# Nanobody mutations against a Phycisphaerae DUF493 domain-containing protein

Target, the DUF493 domain-containing protein from Phycisphaerae: MNNEMSSARPNFEYPCAWGYSLIAGQESHIHLAIRQTFGQHPVQIGELRKSSGGRWCAVNVDTTVTDESQRKSFLETLRKCVGIRYVL

Starting nanobody, numbered sequentially along the chain: QVQLAESGGGLVQAGGSLRLSCAASGRPAELLDMGWFRQAPGKERDFVAGIRASGKITYYADSVKGRFTITRDNYKNTLYLQMDSLKPEDTAVYYCKGGYFDEDRGEVVDVWGQGTLVTVSS

Predicted starting complex, target first:
Amino acid sequence: MNNEMSSARPNFEYPCAWGYSLIAGQESHIHLAIRQTFGQHPVQIGELRKSSGGRWCAVNVDTTVTDESQRKSFLETLRKCVGIRYVL
Amino acid sequence: QVQLAESGGGLVQAGGSLRLSCAASGRPAELLDMGWFRQAPGKERDFVAGIRASGKITYYADSVKGRFTITRDNYKNTLYLQMDSLKPEDTAVYYCKGGYFDEDRGEVVDVWGQGTLVTVSS
Repeated sequence: MNNEMSSARPNFEYPCAWGYSLIAGQESHIHLAIRQTFGQHPVQIGELRKSSGGRWCAVNVDTTVTDESQRKSFLETLRKCVGIRYVL
Repeated sequence: QVQLAESGGGLVQAGGSLRLSCAASGRPAELLDMGWFRQAPGKERDFVAGIRASGKITYYADSVKGRFTITRDNYKNTLYLQMDSLKPEDTAVYYCKGGYFDEDRGEVVDVWGQGTLVTVSS
């Protein structure tokens, strides 16, 4: 969702809960991306799910973010990790 | 392949409540993040409320925080918006939006409902 041109936007009061959905072709890339992005930052990792054809893996990662910079930085870092097809 | 359909709109007095529903249909698909948007006449479609894919994290536009509650029922594949303490400025067509991963294309596809009208009279 691109809301930069919108007159109404989420108003986050930090720190707040946030989450990311990761989609990749390999489970190992998902695990690596989580470790590289979050390190020791606490996360809750949901059930890893596979597509019916077995080509894609997905997981939801929930965490707490301390400010907008951290929320956006986690997103962009995840998006740059090897093998990550989508982060939402 | 996935369609979203909103329901529950109508005419209500200021201070009243409505509950909107958004049902997903078509092929079974896991919807990722979902949200509600609204569009008043002559204005852009504005964000109202969102819920992350886990279903545990919700977020709201400042204008509705404290009055509206977004929830989802993953069993029924349905998104809800409980709207309390309605004001005339909440008058708009309300749209639900969801993303799903299209496994054949390897892409996330955004899907919008057709909208449901909410009119709040003073």

All structures and effects described here are predictions, and none rests on measured binding.

## Step 1: E103D, D104S

The CDR3 mutations E103D and D104S score far below the starting design, which remains the running best. Binder E103 lies against target S51 and hydrogen-bonds to S52, whereas the shorter aspartate bonds to S51 and the G53 backbone. Binder position 104 only grazes target R55 in either form. In CDR2, R52 loses its packing on target W18 and S54 its bond to target D62, suggesting a disturbance that spreads across the interface.

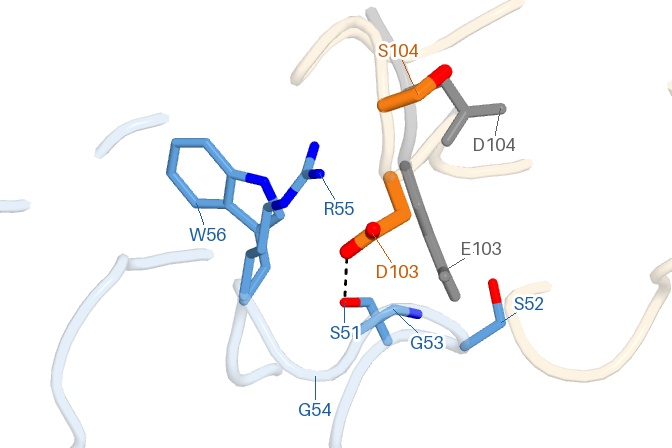
E103D and D104S near target S51, S52, R55 and W56, with old side chains gray, new ones orange and target residues blue. Each close-up shows one of several predicted models, with close polar atoms joined by dashes; the text counts only contacts that most of the models share.

## Step 2: K56L, F101I

K56L with F101I is predicted to impair binding severely, and no reliable complex emerges. Binder K56 is marginal to the interface, but F101 rests against target I23, W56 and Y86. Isoleucine may fit this largely aromatic patch less well than a flat ring, although the two mutations are not tested separately.

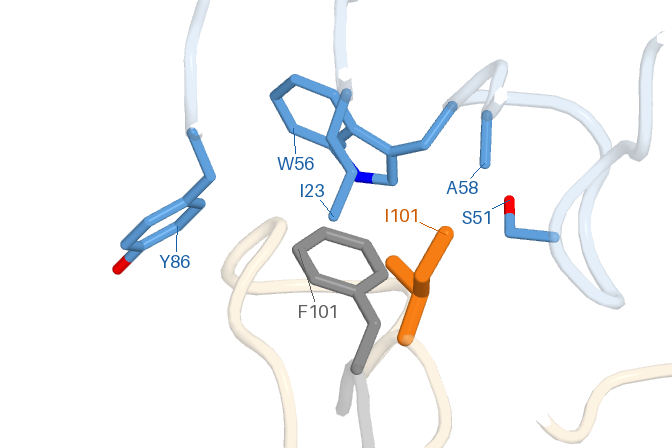
F101I beside target I23, W56 and Y86.

## Step 3: R52N, Y59V, G106Y, E107M

Combining R52N, Y59V, G106Y and E107M scores far below the running best, with no dependable placement on the target. Binder R52 had packed on target W18 and hydrogen-bonded to the G19 and L88 backbones, while binder Y59 covered target P10, F12 and W18. Shorter side chains probably cannot span these sites. The CDR3 mutations also put contacts with target R85 and Y86 at risk.

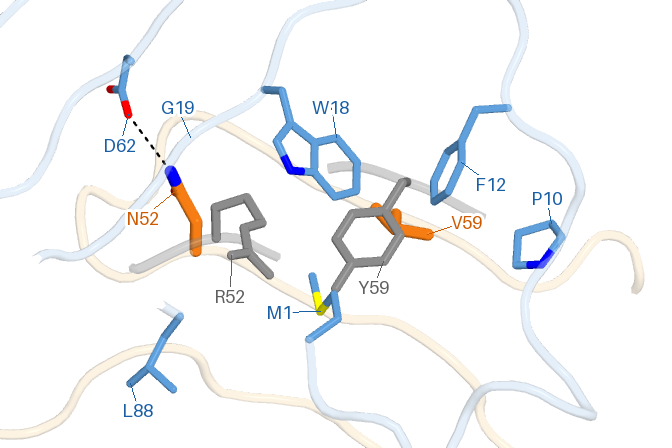
Y59V and R52N with target P10, F12, W18, G19 and L88.

## Step 4: D33S, D104F

The variant carrying D33S and D104F scores far below the running best. Both aspartates touch the target only lightly, and neither replacement keeps a stable contact. Binder D46, F47 and R52 lose packing on target A8, R9 and W18, respectively, but contacts at the mutated sites do not explain so large a drop.

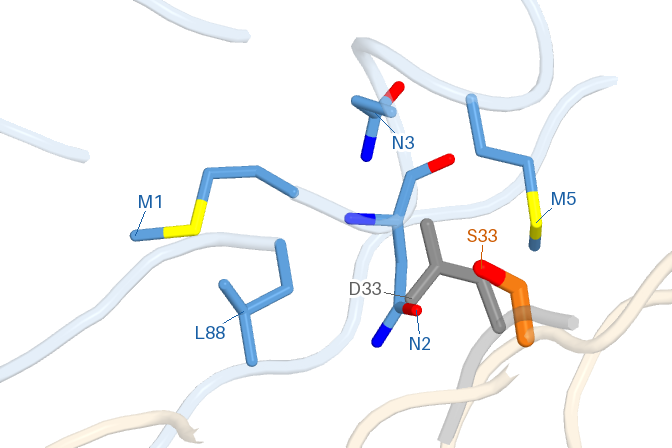
D33S near target M1, M5 and L88.

## Step 5: D33N, A53G, K56R, G99I

Together, D33N, A53G, K56R and G99I are predicted to impair binding. Binder R56 gains a salt bridge to target D62 and binder I99 meets target M5, while N33 and G53 remain peripheral. However, the nanobody shifts, and its framework residues D46 and F47 lose packing on target A8, R9 and P10. That loss may outweigh the new contacts.

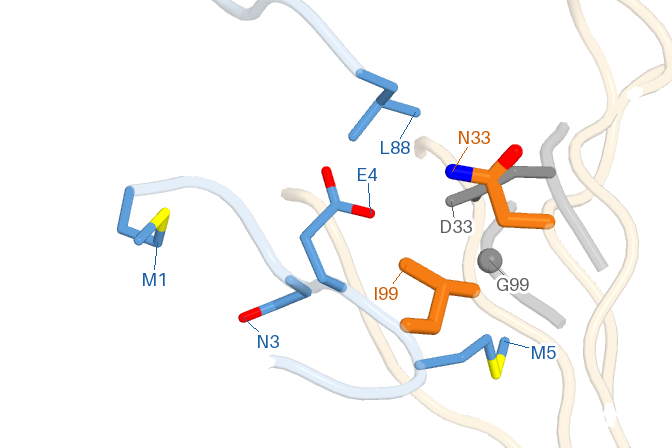
G99I and D33N near target M1, M5 and L88.

## Step 6: R52Q, K56E

R52Q and K56E, both in CDR2, score far below the running best. Binder Q52 keeps the hydrogen bond to the target G19 backbone but no longer engages W18 or L88. Binder E56 puts a negative charge near target D62. Shorter reach and charge repulsion are both plausible causes.

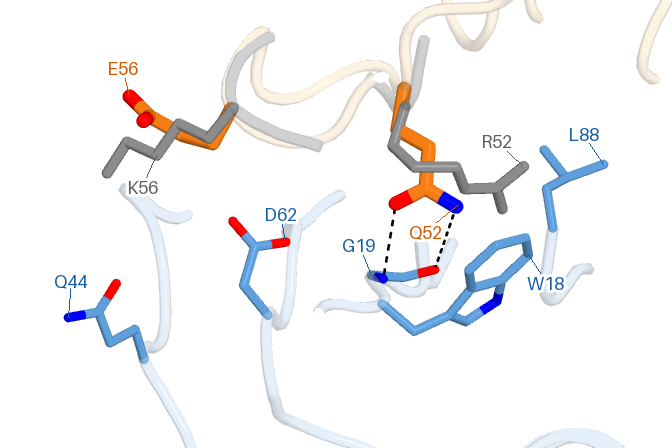
R52Q and K56E with target W18, G19, D62 and L88.

## Step 7: E30W, K56R, G99V, E107R

E30W, K56R, G99V and E107R are together predicted to improve binding, and all four enter the running best. In CDR1, W30 trades a salt bridge with target R49 for broad packing on I23, R49 to S51 and W56 to A58, a surface that seems to suit a large indole ring. Binder R56 lies against target Q44 and pairs with target D62, and binder V99 reaches target L88.

These gains apparently outweigh the loss of packing between binder position 107 and target Y86, and of the framework's hold on target N11. No single mutation can take the credit.

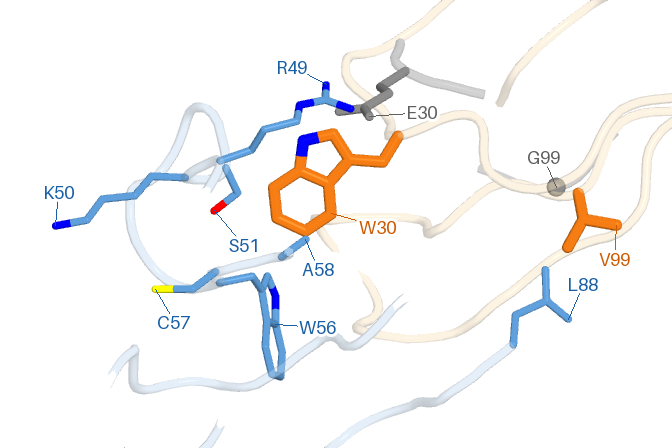
E30W and G99V with target R49, K50, S51, W56 and L88.

## Step 8: P28V, S54P, Y59W, F101I

Adding P28V, S54P, Y59W and F101I gives a design that scores far below the new running best. Binder P54 cannot donate serine's hydrogen bond to target D62. Binder W59 gains target M5 but leaves W18, and binder I101 keeps only target I23. The nanobody also moves, suggesting that hydrophobic character alone does not reproduce the fit of the original rings.

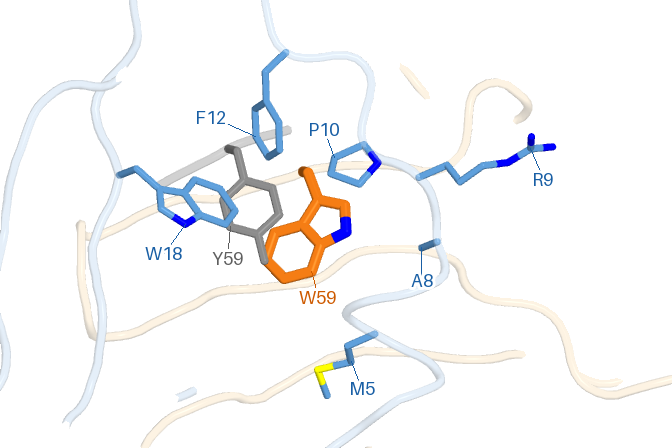
Y59W among target M5, P10, F12 and W18.

## Step 9: A53G, S54N, Y59V, F101N

A53G, S54N, Y59V and F101N are predicted to impair binding greatly, leaving the nanobody's position uncertain. The set removes the binder ring that covers target P10, F12 and W18 as well as the one against I23, W56 and R85. Losing both is a likely cause, though the mutations at 53 and 54 may contribute.

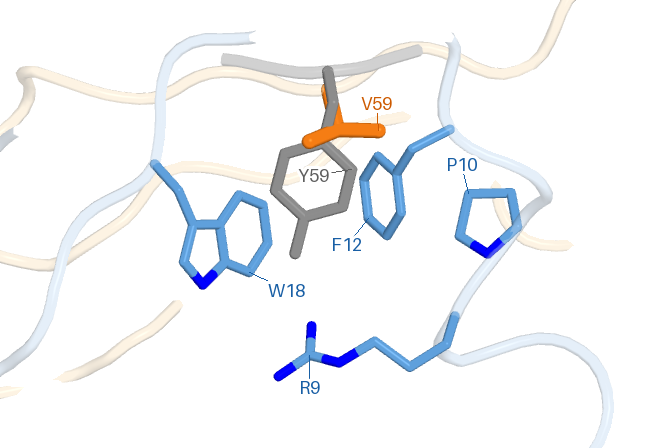
Y59V laid onto the earlier design's pose, near target R9, P10, F12 and W18.

## Step 10: R56H, F101S

With R56H and F101S, the nanobody scores far below the running best. Histidine gives up the salt bridge to target D62. Serine hydrogen-bonds to target S21 and still meets I23, but loses W56 and R85. In the shifted complex, binder W30 loses part of its packing and binder R27 approaches the like-charged target R49. A new polar bond seems poor compensation for these changes.

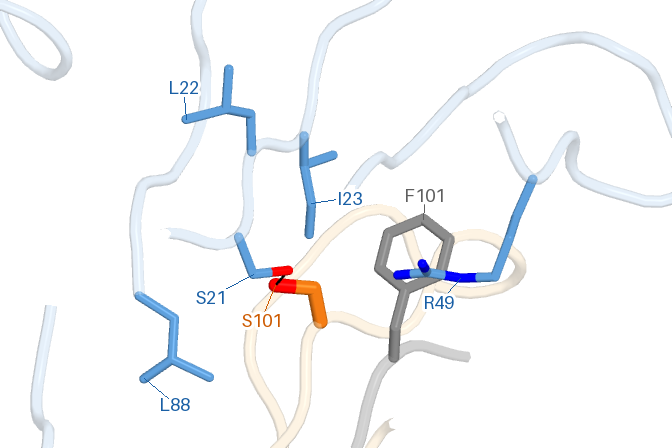
F101S near target S21, I23 and R49, with the old binder laid onto the new pose.

## Step 11: R52F, S54Y, I57F, G106R

R52F, S54Y, I57F and G106R are predicted to impair binding sharply, and no trustworthy bound arrangement results. Phenylalanine cannot make the hydrogen bonds that binder R52 offers the target G19 and L88 backbones. Three new rings in CDR2 may also crowd the target strands around W18, N60 and D62.

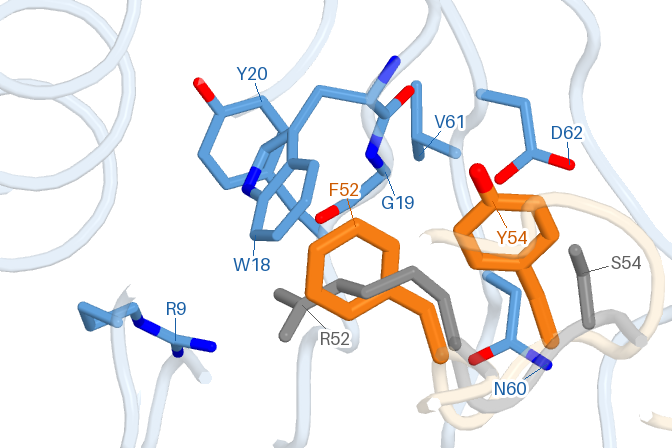
S54Y and R52F laid onto the earlier design's pose, with target W18, G19, N60 and D62.

## Step 12: A53G, K97Y

The pair A53G and K97Y scores above the running best and is carried forward. Where binder K97 only brushed target M5, Y97 packs against E4 and M5 in the target's N-terminal helix and hydrogen-bonds to the E4 backbone. Framework F37 and F47 gain packing on the same helix. Binder G53 forms a backbone hydrogen bond to target N60, perhaps because losing the methyl group allows a closer approach. Either mutation, or both, could account for the gain.

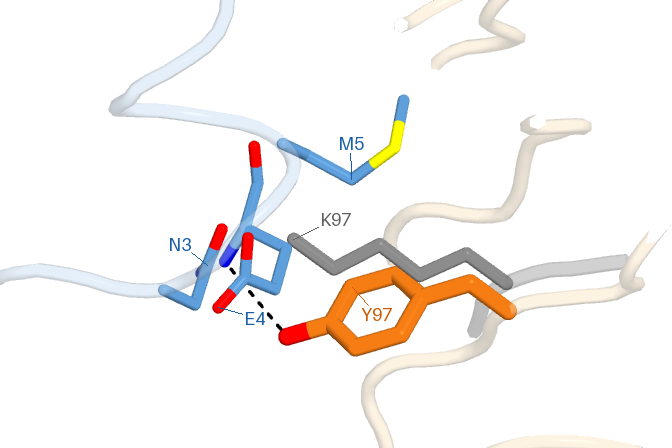
K97Y beside target N3, E4 and M5.

## Step 13: I51L, S54R, Y59F, R107S

I51L, S54R, Y59F and R107S together score far below the running best. Binder R54 loses serine's contacts with target N60 and D62 and sits near the positively charged target R49. Binder F59 retains target P10 and F12 but leaves W18. Binder positions 51 and 107 have little contact before or after, so the mutations at 54 and 59 are the likelier causes.

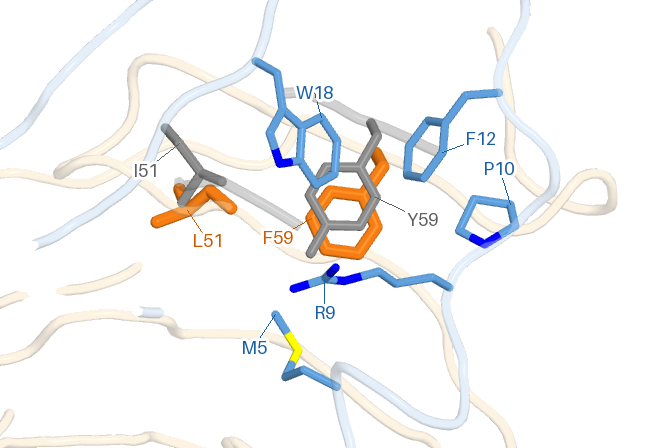
Y59F and I51L with target M5, P10, F12 and W18.

## Step 14: L31G, M34Q

In CDR1, L31G and M34Q are predicted to improve binding, and both join the running best. Their own contacts do not explain this: position 31 has no lasting contact, and position 34 still only grazes target M5. Between them, binder D33 gains a salt bridge to target R9, although R9 also comes near binder R52. Framework F37 regains target A8. An indirect effect on loop shape is possible.

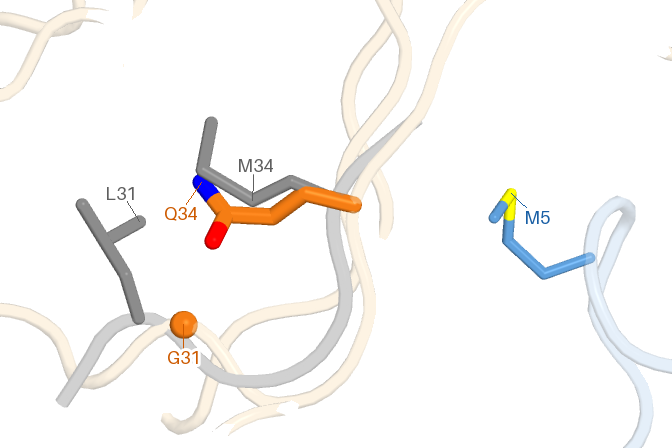
M34Q and L31G shown with target M5.

## Step 15: R52S, V109R

R52S with V109R scores far below the running best. Serine removes the close approach of like charges at target R9, but also all of this position's contacts with target W18, G19 and L88. Binder Y59 loses packing on target M5 and P10. Since binder position 109 makes no stable contact in either form, the loss of R52 is the more direct explanation.

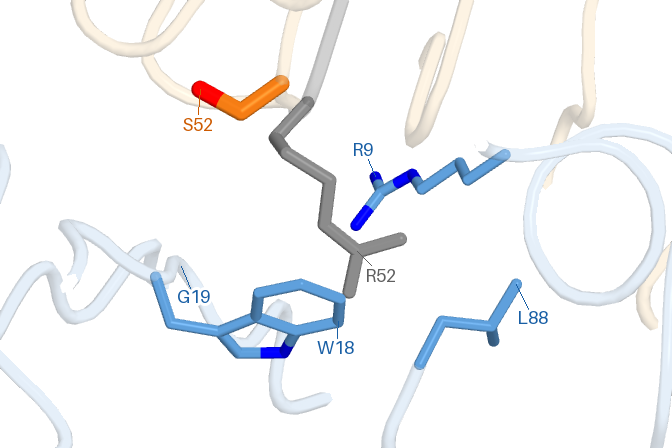
R52S with target R9, W18, G19 and L88.

## Step 16: G53A, R56P, Y59F, Y97K

G53A, R56P, Y59F and Y97K are predicted to impair binding strongly. Binder A53 keeps the backbone bond to target N60, so that bond does not require glycine. Binder K97 exchanges tyrosine's packing and hydrogen bond at target E4 for a salt bridge. Binder F59 loses target M5 and P10, and binder P56 loses target Q44. Proline may also distort CDR2, where S54 no longer bonds to target D62.

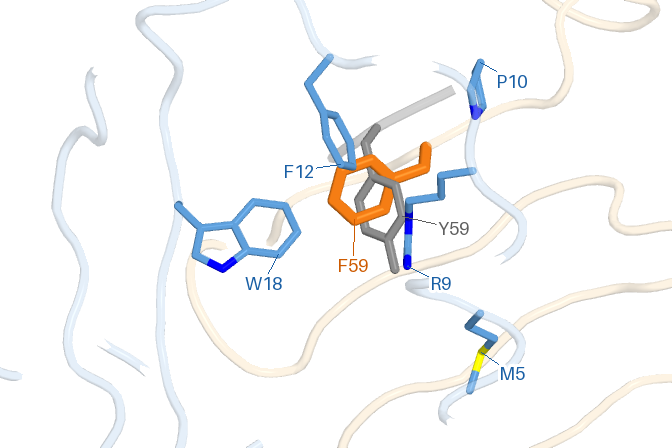
Y59F among target M5, R9, P10, F12 and W18.

## Step 17: R52G, R56K, G106T, V108P

A design with R52G, R56K, G106T and V108P scores far below the running best. In CDR3, T106 packs on target W56 and makes a backbone bond to Y86, while P108 lies against target Y86 and L88. In CDR2, however, G52 keeps none of arginine's contacts and K56 only skims the target. The salt bridge from binder D33 to target R9 also disappears. The CDR3 gains appear insufficient to offset these losses.

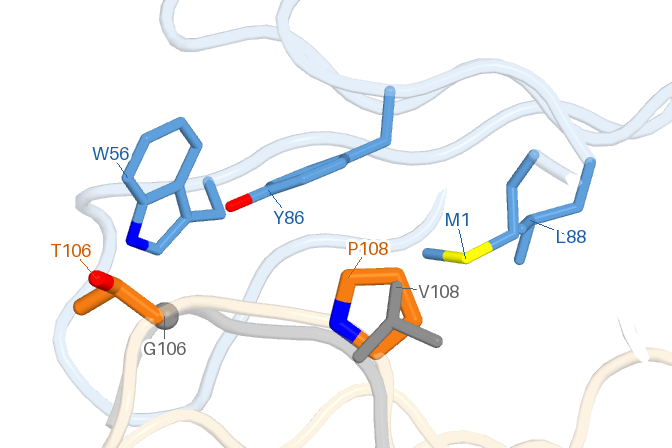
G106T and V108P with target M1, W56, Y86 and L88.

## Step 18: I57V, Y59F

The mutations I57V and Y59F are predicted to impair binding. Binder V57 keeps target A17 and W18 but no longer reaches target D62, and binder F59 loses target P10. Each side chain is only one heavy atom smaller, which suggests that this part of CDR2 depends on a close fit.

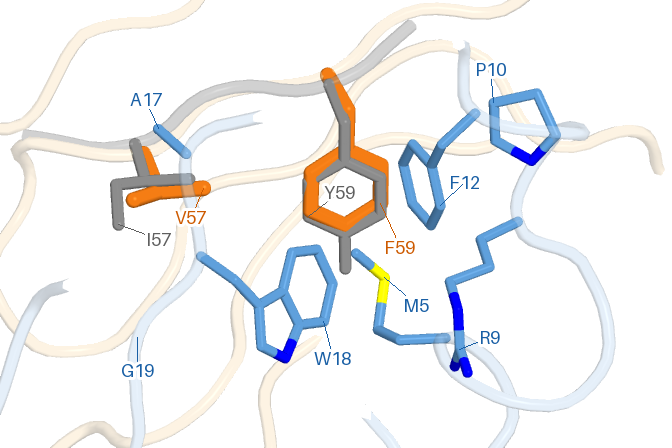
Y59F and I57V with target P10, F12, A17 and W18.

## Step 19: R52Y, Y59N

R52Y and Y59N score far below the running best. Binder Y52 packs against target M5 and R9, giving up W18 and the backbone bonds to G19 and L88. Binder N59 retains only target P10. Neither position now covers target W18, which probably contributes to the decline.

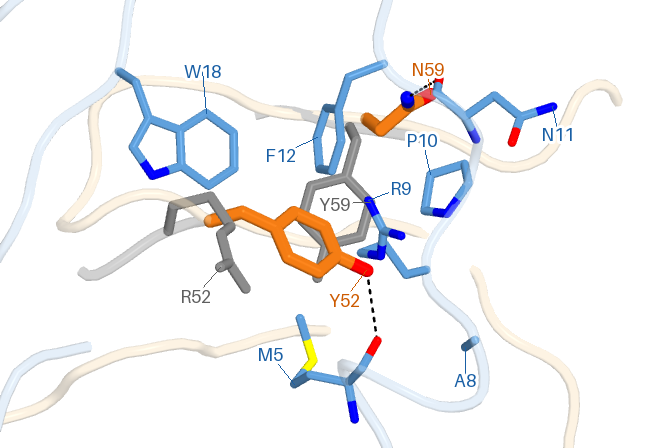
R52Y and Y59N near target M5, R9, P10 and W18, with the old binder laid onto the new pose.

## Final design and target preferences

The best design is that of step 14, which scores far above the start. It carries E30W, L31G, M34Q, A53G, K56R, K97Y, G99V and E107R.

Final nanobody: QVQLAESGGGLVQAGGSLRLSCAASGRPAWGLDQGWFRQAPGKERDFVAGIRGSGRITYYADSVKGRFTITRDNYKNTLYLQMDSLKPEDTAVYYCYGVYFDEDRGRVVDVWGQGTLVTVSS

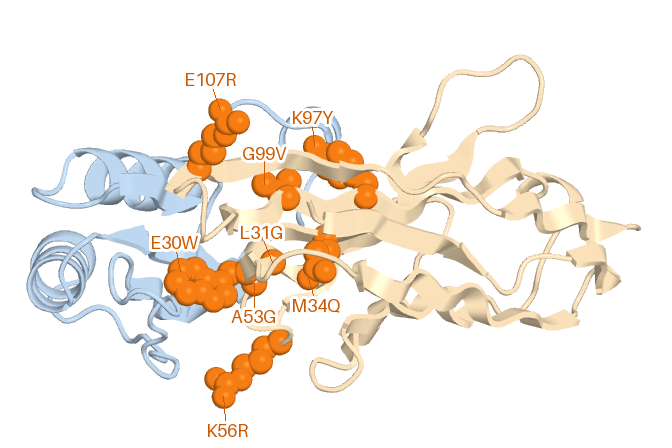
The final complex, with the target pale blue, the binder pale orange and side chains that differ from the start as orange spheres.

The predictions favor a binder that keeps three original residues. R52 supplies the length and hydrogen-bond donors to cover target W18 and reach the G19 and L88 backbones. Y59 spreads across target M5, R9, P10, F12 and W18, and F101 sets a ring against target I23, W56 and Y86. Every variant replacing one of these scores below its running best, though always alongside other mutations. Nearby, the favored binder has a small hydrogen-bonding S54 facing target N60 and D62, and a branched hydrophobic I57 against target A17 and W18.

Around this core, the predictions favor added packing: binder W30 on the target surface around R49 and W56, Y97 with framework F37 and F47 on the target's N-terminal helix, V99 at target L88 and a long R56 at target Q44. The gains belong to groups of mutations, and the benefit of binder G31 with Q34 appears indirect.

The predictions argue against shortening R52 or making it aromatic, altering the rings at 59 and 101, putting bulky or positive side chains at 54, and placing proline in CDR2. They also disfavor the paired mutations that disturb the binder's acidic D33, E103 and D104. New contacts offer no predicted advantage here when they cost the binder its hold around target W18 or W56.